Designing a minibinder against a Zf-HC2 domain-containing protein

The target is a Zf-HC2 domain-containing protein from Acidimicrobiia.

Target sequence: MSVKKMNCREVGRRLQTYLDGELTDDRIEAIKQHLDACSRCGLEADVFNQIKADLAGISPTPDAAALRRLREFTEQIAQNASSQTP

Starting binder sequence: SSEEEELEELLEEVLLSMGVPLTKSIKKYAKKEAKRQFKAIIKKPSKKVAEAETERFVKDLEKKRKKS

Here is the predicted structure of the unmutated complex.
């Protein structure tokens, strides 16, 4: 079977679109074969599907306090890096 | 880095607040996301880039939720 071989990075880049059924690329068969042969990428696909299943119809938005803490910390990272850049 | 590790923990808190269990696979996702955001912010450190990375993460989660 002569299917274009893909590395883990190439598969990972397309994995979400592939699993959503929206990929129209002729690489679909190569992705299928890679996921069957590569345990790392197969596990990543399982994680993606588990996240989708866990998110289905439960809580549509993050807690505002948790999101605020994340936002404040990312801004602090940027501030710290800026003060260290000449 | 310790900043990268704390970022990972904060991302996990956001996921937990949405009802996502912190399985080993989800922790790997959070770790990968923390590395991506940290790298992007360090490359161009500004409040605007930091805000954009947080917004991108939330949009990606909403996309995953809507596609489930």
């Amino acid at each position: 079977m002569s299917v274009k071989k893909m590395n883990c990075r190439e598969v990972g880049r397309r994995l979400q679109t592939y699993l959503d059924g929206e990929l129209t690329d002729d690489r679909i068969e190569a992705i299928k074969q890679h996921l069957d042969a590569c345990s790392r990428c197969g596990l990543e696909a399982d994680v993606f599907n588990q996240i989708k299943a866990d998110l289905a119809g439960i809580s549509p938005t993050p807690d505002a306090a948790a999101l605020r803490r994340l936002r404040e910390f990312t801004e602090q990272i940027a501030q710290n890096a800026s003060s260290q850049t000449p | 880095s310790s900043e990268e590790e704390e970022l990972e923990e904060l991302l996990e808190e956001v996921l937990l607040s949405m009802g996502v269990p912190l399985t080993k696979s989800i922790k790997k996702y959070a770790k990968k996301e923390a590395k991506r955001q940290f790298k992007a912010i360090i490359k161009k450190p500004s409040k605007k880039v930091a805000e954009a990375e947080t917004e991108r993460f939330v949009k990606d989660l909403e996309k995953k939720r809507k596609k489930s």

Every structure and binding outcome described here is predicted by computation, and none is measured.

In what direction, if any, would the binder mutations E3Q and E13K move binding? Result: In neither; predicted binding stays about level with the baseline, the best design so far. In the binder's first helix, Gln3 still rests on target Phe73 but loses the hydrogen bond to Asn80. Lys13 gives up the salt bridge to target Arg69. Neither polar link appears essential, and the starting design remains the baseline.

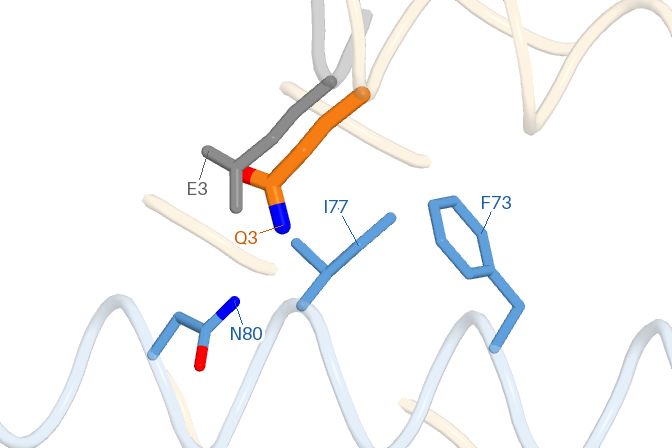
E3Q beside target Phe73, Ile77 and Asn80, with the old side chain gray, the new one orange and target residues blue. Dashes in these pictures mark polar contacts in a single prediction; some don't hold up in repeat predictions, and the text doesn't count them.

Could E6D, E13D and K64Y weaken the interaction? Result: Unlikely; it is predicted to stay similar. Asp6 keeps its predecessor's contact with target Phe73, while the shorter Asp13 no longer pairs with Arg69. In the third helix, Tyr64 extends the lysine's contact with target Phe48 to Ile51 and Lys52. The broader packing brings no net gain, so the baseline stands.

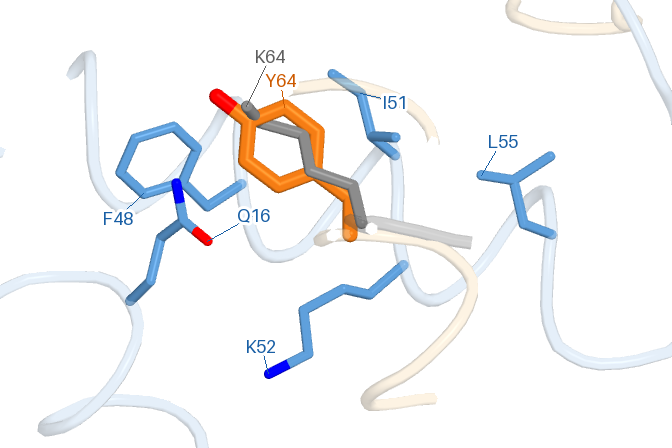
K64Y with target Gln16, Phe48, Ile51, Lys52 and Leu55.

Would E12L and K64L leave the binder holding the target any differently? Result: No, essentially no differently in the prediction. Position 12 makes no lasting contact as either residue. Leu64 keeps target Phe48 and adds Gln16 and Ile51, but a more hydrophobic residue here again shows no clear advantage. Neither mutation is kept.

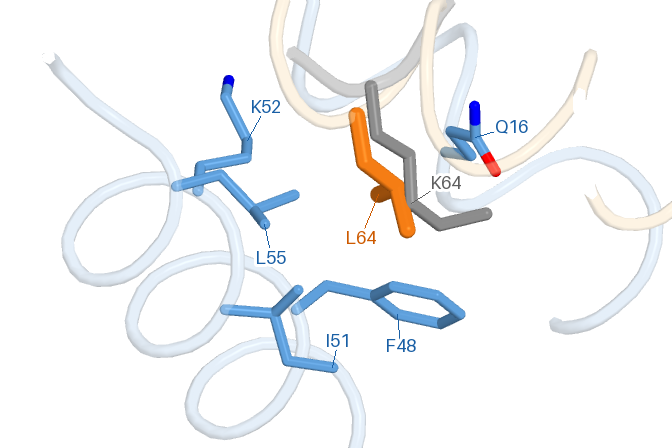
K64L with target Gln16, Phe48, Ile51, Lys52 and Leu55.

How would you characterise the effect of L7M and L11I? Result: Neutral; computed binding is about the same. Met7 and Ile11 lie against target Phe73 and Leu70 respectively, as the leucines do. This face of the first helix seems to accept similarly sized hydrophobic residues. The baseline is unchanged.

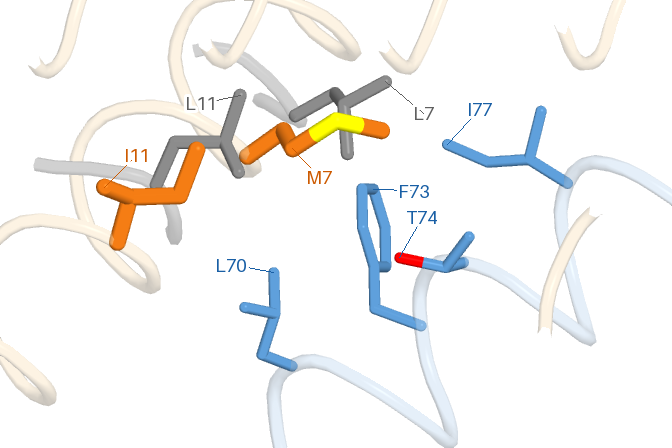
L7M and L11I with target Leu70, Phe73, Thr74 and Ile77.

Which way, if any, would M18Q and K28I move binding? Result: Upward, by prediction. Met18, late in the first helix, lies against target Leu55 and Pro62. Gln18 instead settles along the target's loop at Ile58, Thr61 and Pro62, and hydrogen-bonds to the Ser59 backbone through both its side chain and its own backbone. An amide suits a loop whose backbone has bonding groups free. In the second helix, Ile28 meets target Val47, where lysine has no stable partner. Either mutation could explain the gain, and both enter the baseline.

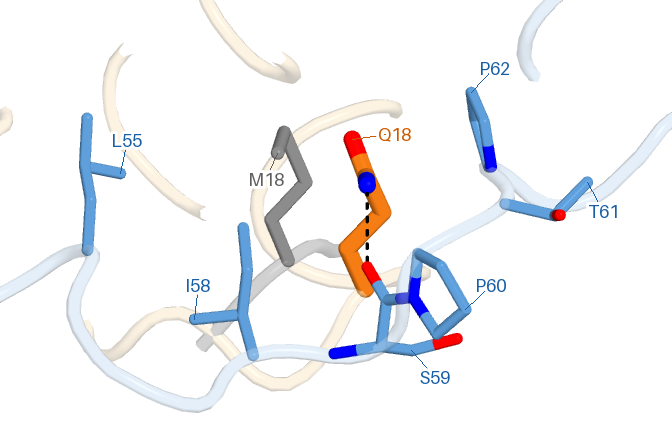
M18Q with target Leu55 and the loop from Ile58 to Pro62.

Could E3D and K32R loosen the binder's hold? Result: Unlikely; they are predicted to strengthen it. Asp3 stays on target Phe73 and Ile77, though without the hydrogen bond to Asn80. In the second helix, Arg32 forms a salt bridge with target Glu44, a partner that Lys32 has in the starting design but not in the current baseline. The restored charge pair is a plausible cause, though not tested alone. Both mutations are carried forward.

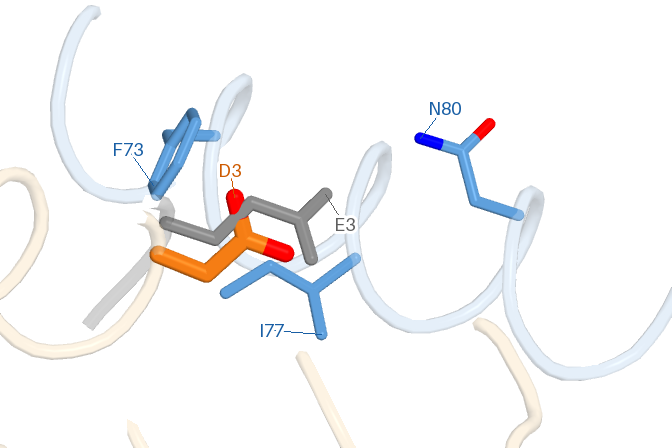
E3D with target Phe73, Ile77 and Asn80.

Would a variant with L7F, F38L and F57H bind any differently? Result: Yes, far more weakly in the prediction. Phe7 spreads from target Phe73 onto Leu70 and Thr74, and Leu38 keeps the contact with Ile77. In the third helix, His57 loses the phenylalanine's hold on target Leu70. A polar ring may suit this hydrophobic patch poorly, or Phe7 may crowd it. The variant is dropped.

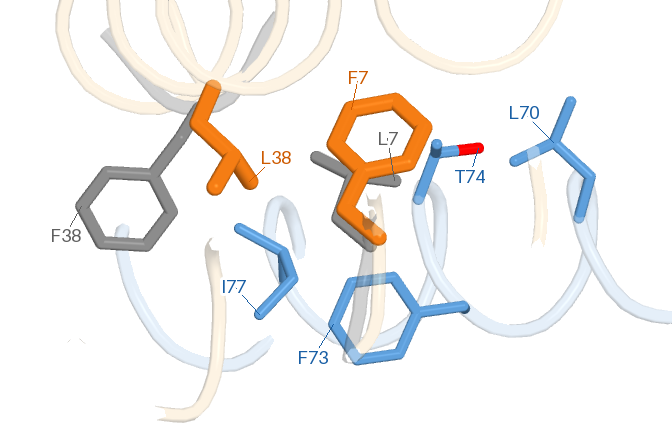
L7F and F38L with target Leu70, Phe73, Thr74 and Ile77.

What is the effect of E6K and V14A? Result: Unfavourable; predicted binding suffers. Lys6 still touches target Phe73. Val14 sits against target Ala66 and Leu70, whereas the smaller Ala14 only grazes Ala66. Lost hydrophobic packing is the likelier explanation, although the charge reversal at position 6 may contribute. The baseline stays.

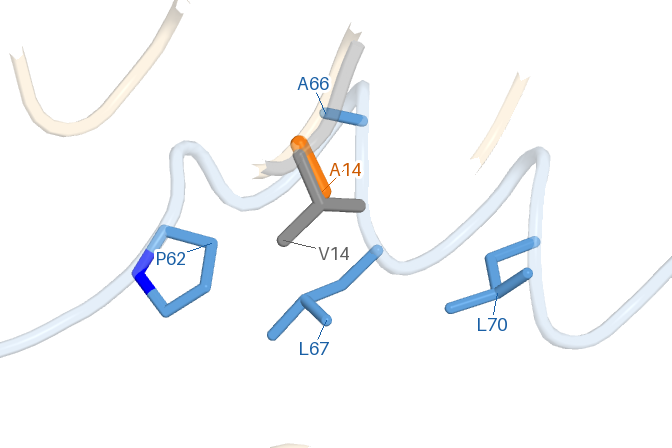
V14A with target Pro62, Ala66, Leu67 and Leu70.

Where would E13D, T23W and R32E take binding? Result: Steeply downward, with no reliable bound arrangement predicted. In the baseline, Thr23 in the binder's first loop hydrogen-bonds to target Asp54, and bulky tryptophan may not fit there. Glu32 would put a negative charge where arginine pairs with target Glu44. Since E13D, which removes the Arg69 bridge, is tolerated earlier, suspicion falls on the other mutations. None is kept.

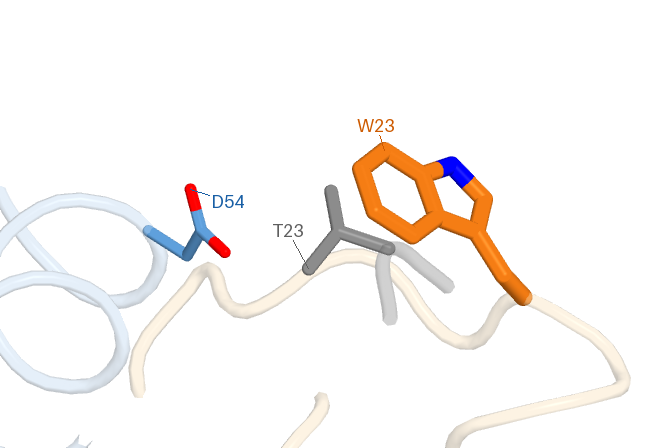
T23W near target Asp54, with the variant superimposed on the earlier design's pose.

Could I26F, F38Y and K47F weaken the interaction? Result: Yes, the prediction is weaker. In the second helix, Ile26 rests on target Asp54 and Leu55, while Phe26 merely brushes Ile51. Tyr38 keeps target Ile77, and Phe47 adds Gln79 to the contact with Glu75. Binder Gln18 also loses its hydrogen bonds to target Ser59, so a poorly fitting ring at position 26 may disturb the nearby loop contacts. The baseline holds.

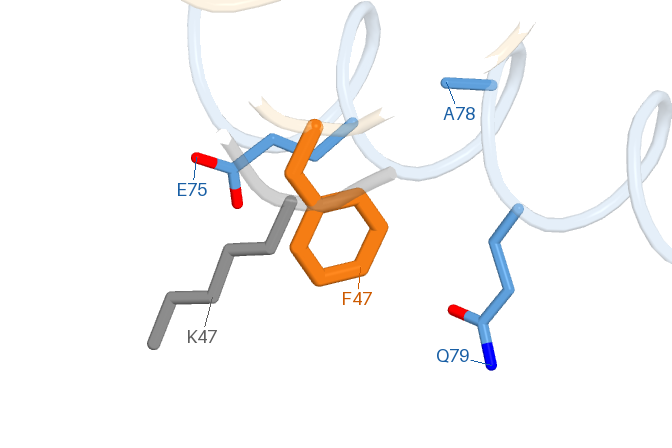
K47F with target Glu75, Ala78 and Gln79.

Would Y29S, E51Q and L61F change how the binder holds the target? Result: Yes, it is predicted to hold far more weakly. Tyr29 covers target Ile51 and Leu55, which little Ser29 cannot reach. Phe61 touches target Ile58 in place of the leucine's partner, Leu55. Gln51 turns a like-charge encounter with target Glu75 into a hydrogen bond, but any benefit is outweighed, probably by the lost packing around Leu55. The variant is set aside.

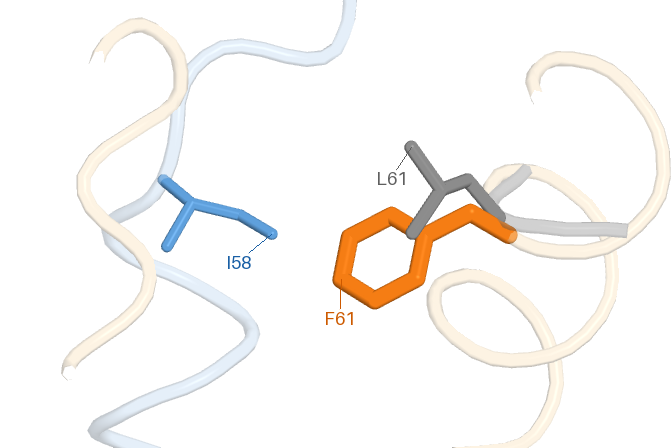
L61F near target Ile58, with the old binder superimposed on the new pose.

How would you describe the effect of E6M, L15Q and I26M? Result: Very unfavourable; predicted binding falls sharply and no dependable complex emerges. In the baseline, Glu6 touches target Phe73, Leu15 only skims Leu55, and Ile26 lies on Asp54 and Leu55. Polar Gln15 might unsettle the binder's own core, or Met26 might fit less snugly, but the contacts cannot decide this. The baseline remains.

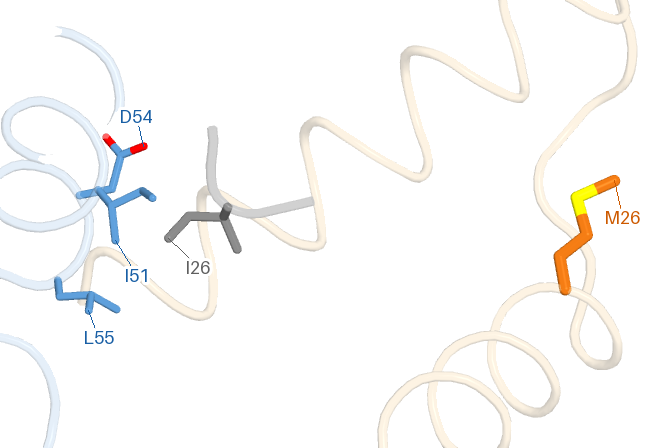
I26M near target Ile51, Asp54 and Leu55, with the variant superimposed on the earlier design's pose.

In what direction, if any, would I28Y, I42F and T54L move binding? Result: Far downward, by prediction, with the binder's placement uncertain. Baseline Ile28 meets target Val47, Ile42 lightly touches Ile77 and Ala81, and Thr54 lies against Arg71 while hydrogen-bonding to Thr74. Every replacement is larger, and leucine lacks threonine's hydroxyl, so crowding or the missing bond could be responsible. None is adopted.

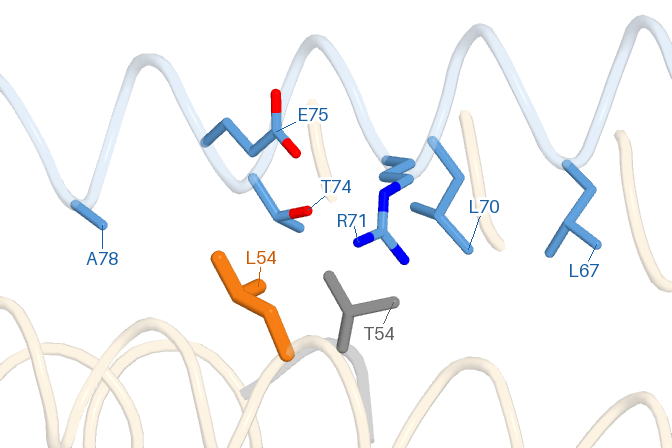
T54L with target Leu67, Leu70, Arg71, Thr74, Glu75 and Ala78.

Could V20A, V58L and K63R weaken the interaction? Result: Unlikely; it is expected to strengthen. In the binder's first loop, Ala20 largely withdraws from target Leu55 and Ile58. Leu58 keeps valine's partner, target Leu67, and Arg63 gives up lysine's salt bridges to target Asp20 and Glu22. Meanwhile binder Gln18, Pro21 and Leu61 gain contact with target Ser59, Asp54 and Ile58 respectively. The direct contacts do not explain the gain, though the neighbours may seat better. All three mutations join the baseline.

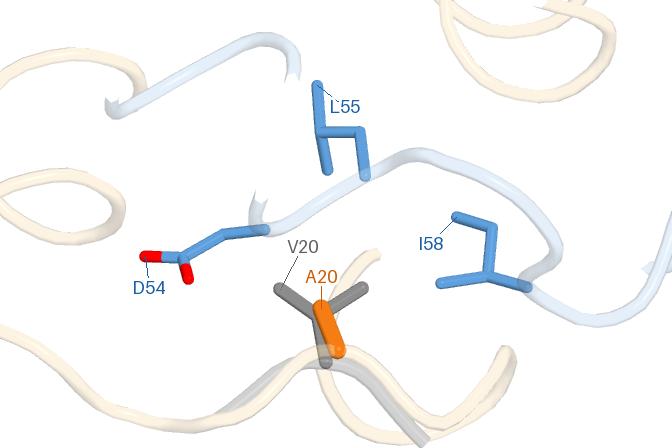
V20A with target Asp54, Leu55 and Ile58.

Would D3R and K64E make the binder behave any differently? Result: No, predicted binding is essentially the same. Arg3 touches target Phe73 just as aspartate does. Glu64 trades lysine's hydrogen bond to target Gln16 for a salt bridge with Lys52, but also sits near the negative Asp20, so the effects may cancel. The baseline is retained.

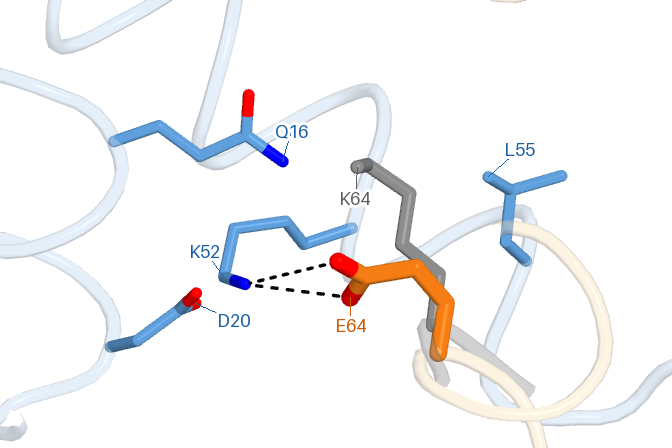
K64E with target Gln16, Asp20, Lys52 and Leu55.

What effect do L7W, Q18W and Y29V have? Result: A strongly unfavourable one; the prediction finds no trustworthy binding position. Tryptophan may be too bulky where Leu7 meets target Phe73, and it cannot copy the Gln18 amide along the Ser59 loop. Valine is much shorter than the Tyr29 that covers target Ile51 and Leu55. Any of these could matter, and the variant is discarded.

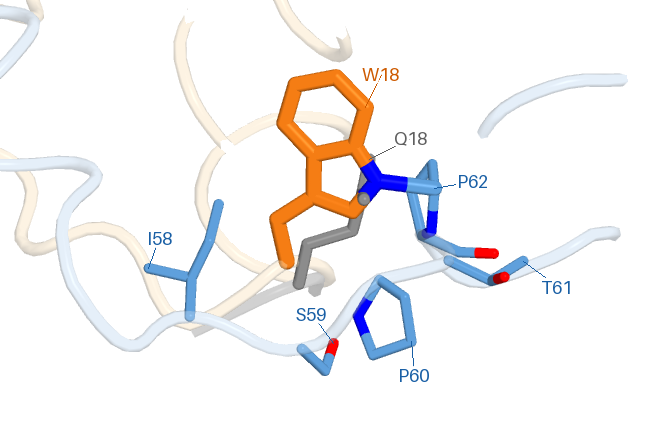
Q18W with the target loop from Ile58 to Pro62.

Which way, if any, would Q18H and R63L shift binding? Result: Sharply downward, with no convincing complex predicted. Arg63 has only a marginal contact with target Asp20, whereas Gln18 fits closely along the target's loop and bonds to Ser59. Histidine is polar too, but its rigid ring may not reproduce that geometry. This makes Q18H the likelier cause, though it is not isolated. The baseline stays.

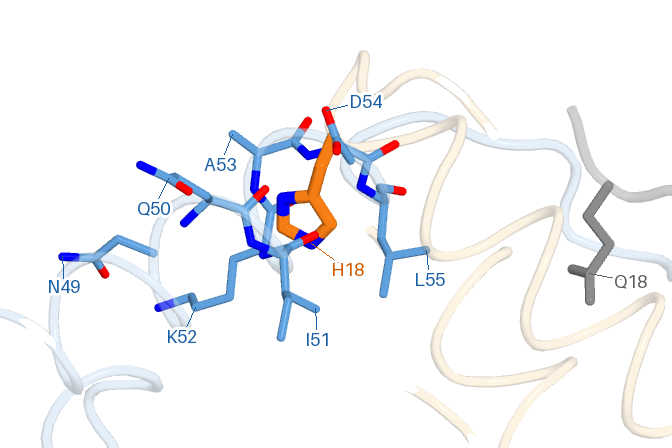
Q18H with target residues Asn49 to Leu55, with the variant superimposed on the earlier design's pose.

Could K47F and R65I weaken the interaction? Result: Unlikely; computed binding stays similar. Phe47 again touches target Glu75 and Gln79. Ile65 keeps target Ile58 but loses arginine's contact with Pro60 and its hydrogen bonds to the Gly57 and Ile58 backbone, which seem dispensable. The tolerance of K47F here points to I26F or F38Y as the source of the earlier decline. Neither mutation is kept.

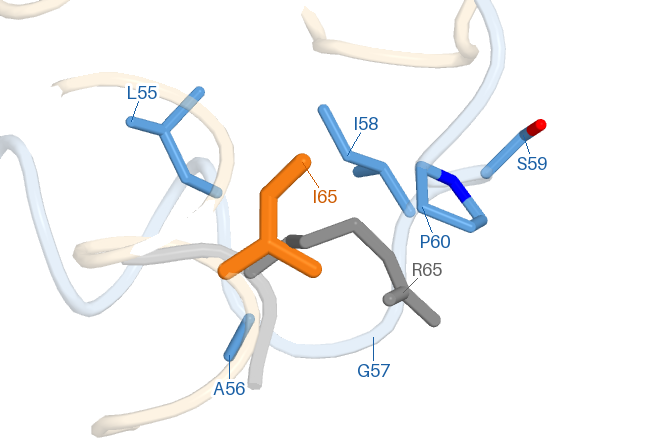
R65I with target residues Leu55 to Pro60.

The best design overall carries E3D, M18Q, V20A, K28I, K32R, V58L and K63R, and its predicted binding is far better than the starting design's.

Final binder sequence: SSDEEELEELLEEVLLSQGAPLTKSIKIYAKREAKRQFKAIIKKPSKKVAEAETERFLKDLERKRKKS

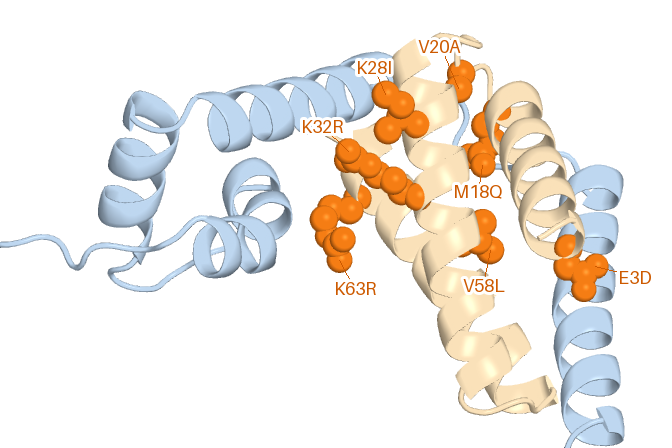
The final complex, with the target pale blue, the binder pale orange and side chains that differ from the start as orange spheres.

The predictions favour hydrophobic cover on two parts of this target. Along the helix bearing target Leu67, Leu70, Phe73 and Ile77, that means medium-sized aliphatic residues at binder positions 7, 10, 11, 14, 41 and 58, with Phe38 and Phe57 alongside. Around target Val47, Ile51 and Leu55, it means binder Ile26, Ile28, Tyr29 and Leu61. The favoured polar partners are Gln18 for the target's Ser59 backbone, Thr23 for Asp54 and Arg32 for Glu44, with a small residue nearby at binder position 20.

Binder positions 3 and 64 accept varied side chains, and the Glu13 salt bridge appears optional. The predictions argue against shrinking Val14 or Tyr29, putting rings at positions 7, 18, 23 or 26, making position 57 polar, enlarging Thr54, or facing target Glu44 with another acid. Because these mutations are tested in combination, each warning is an inference.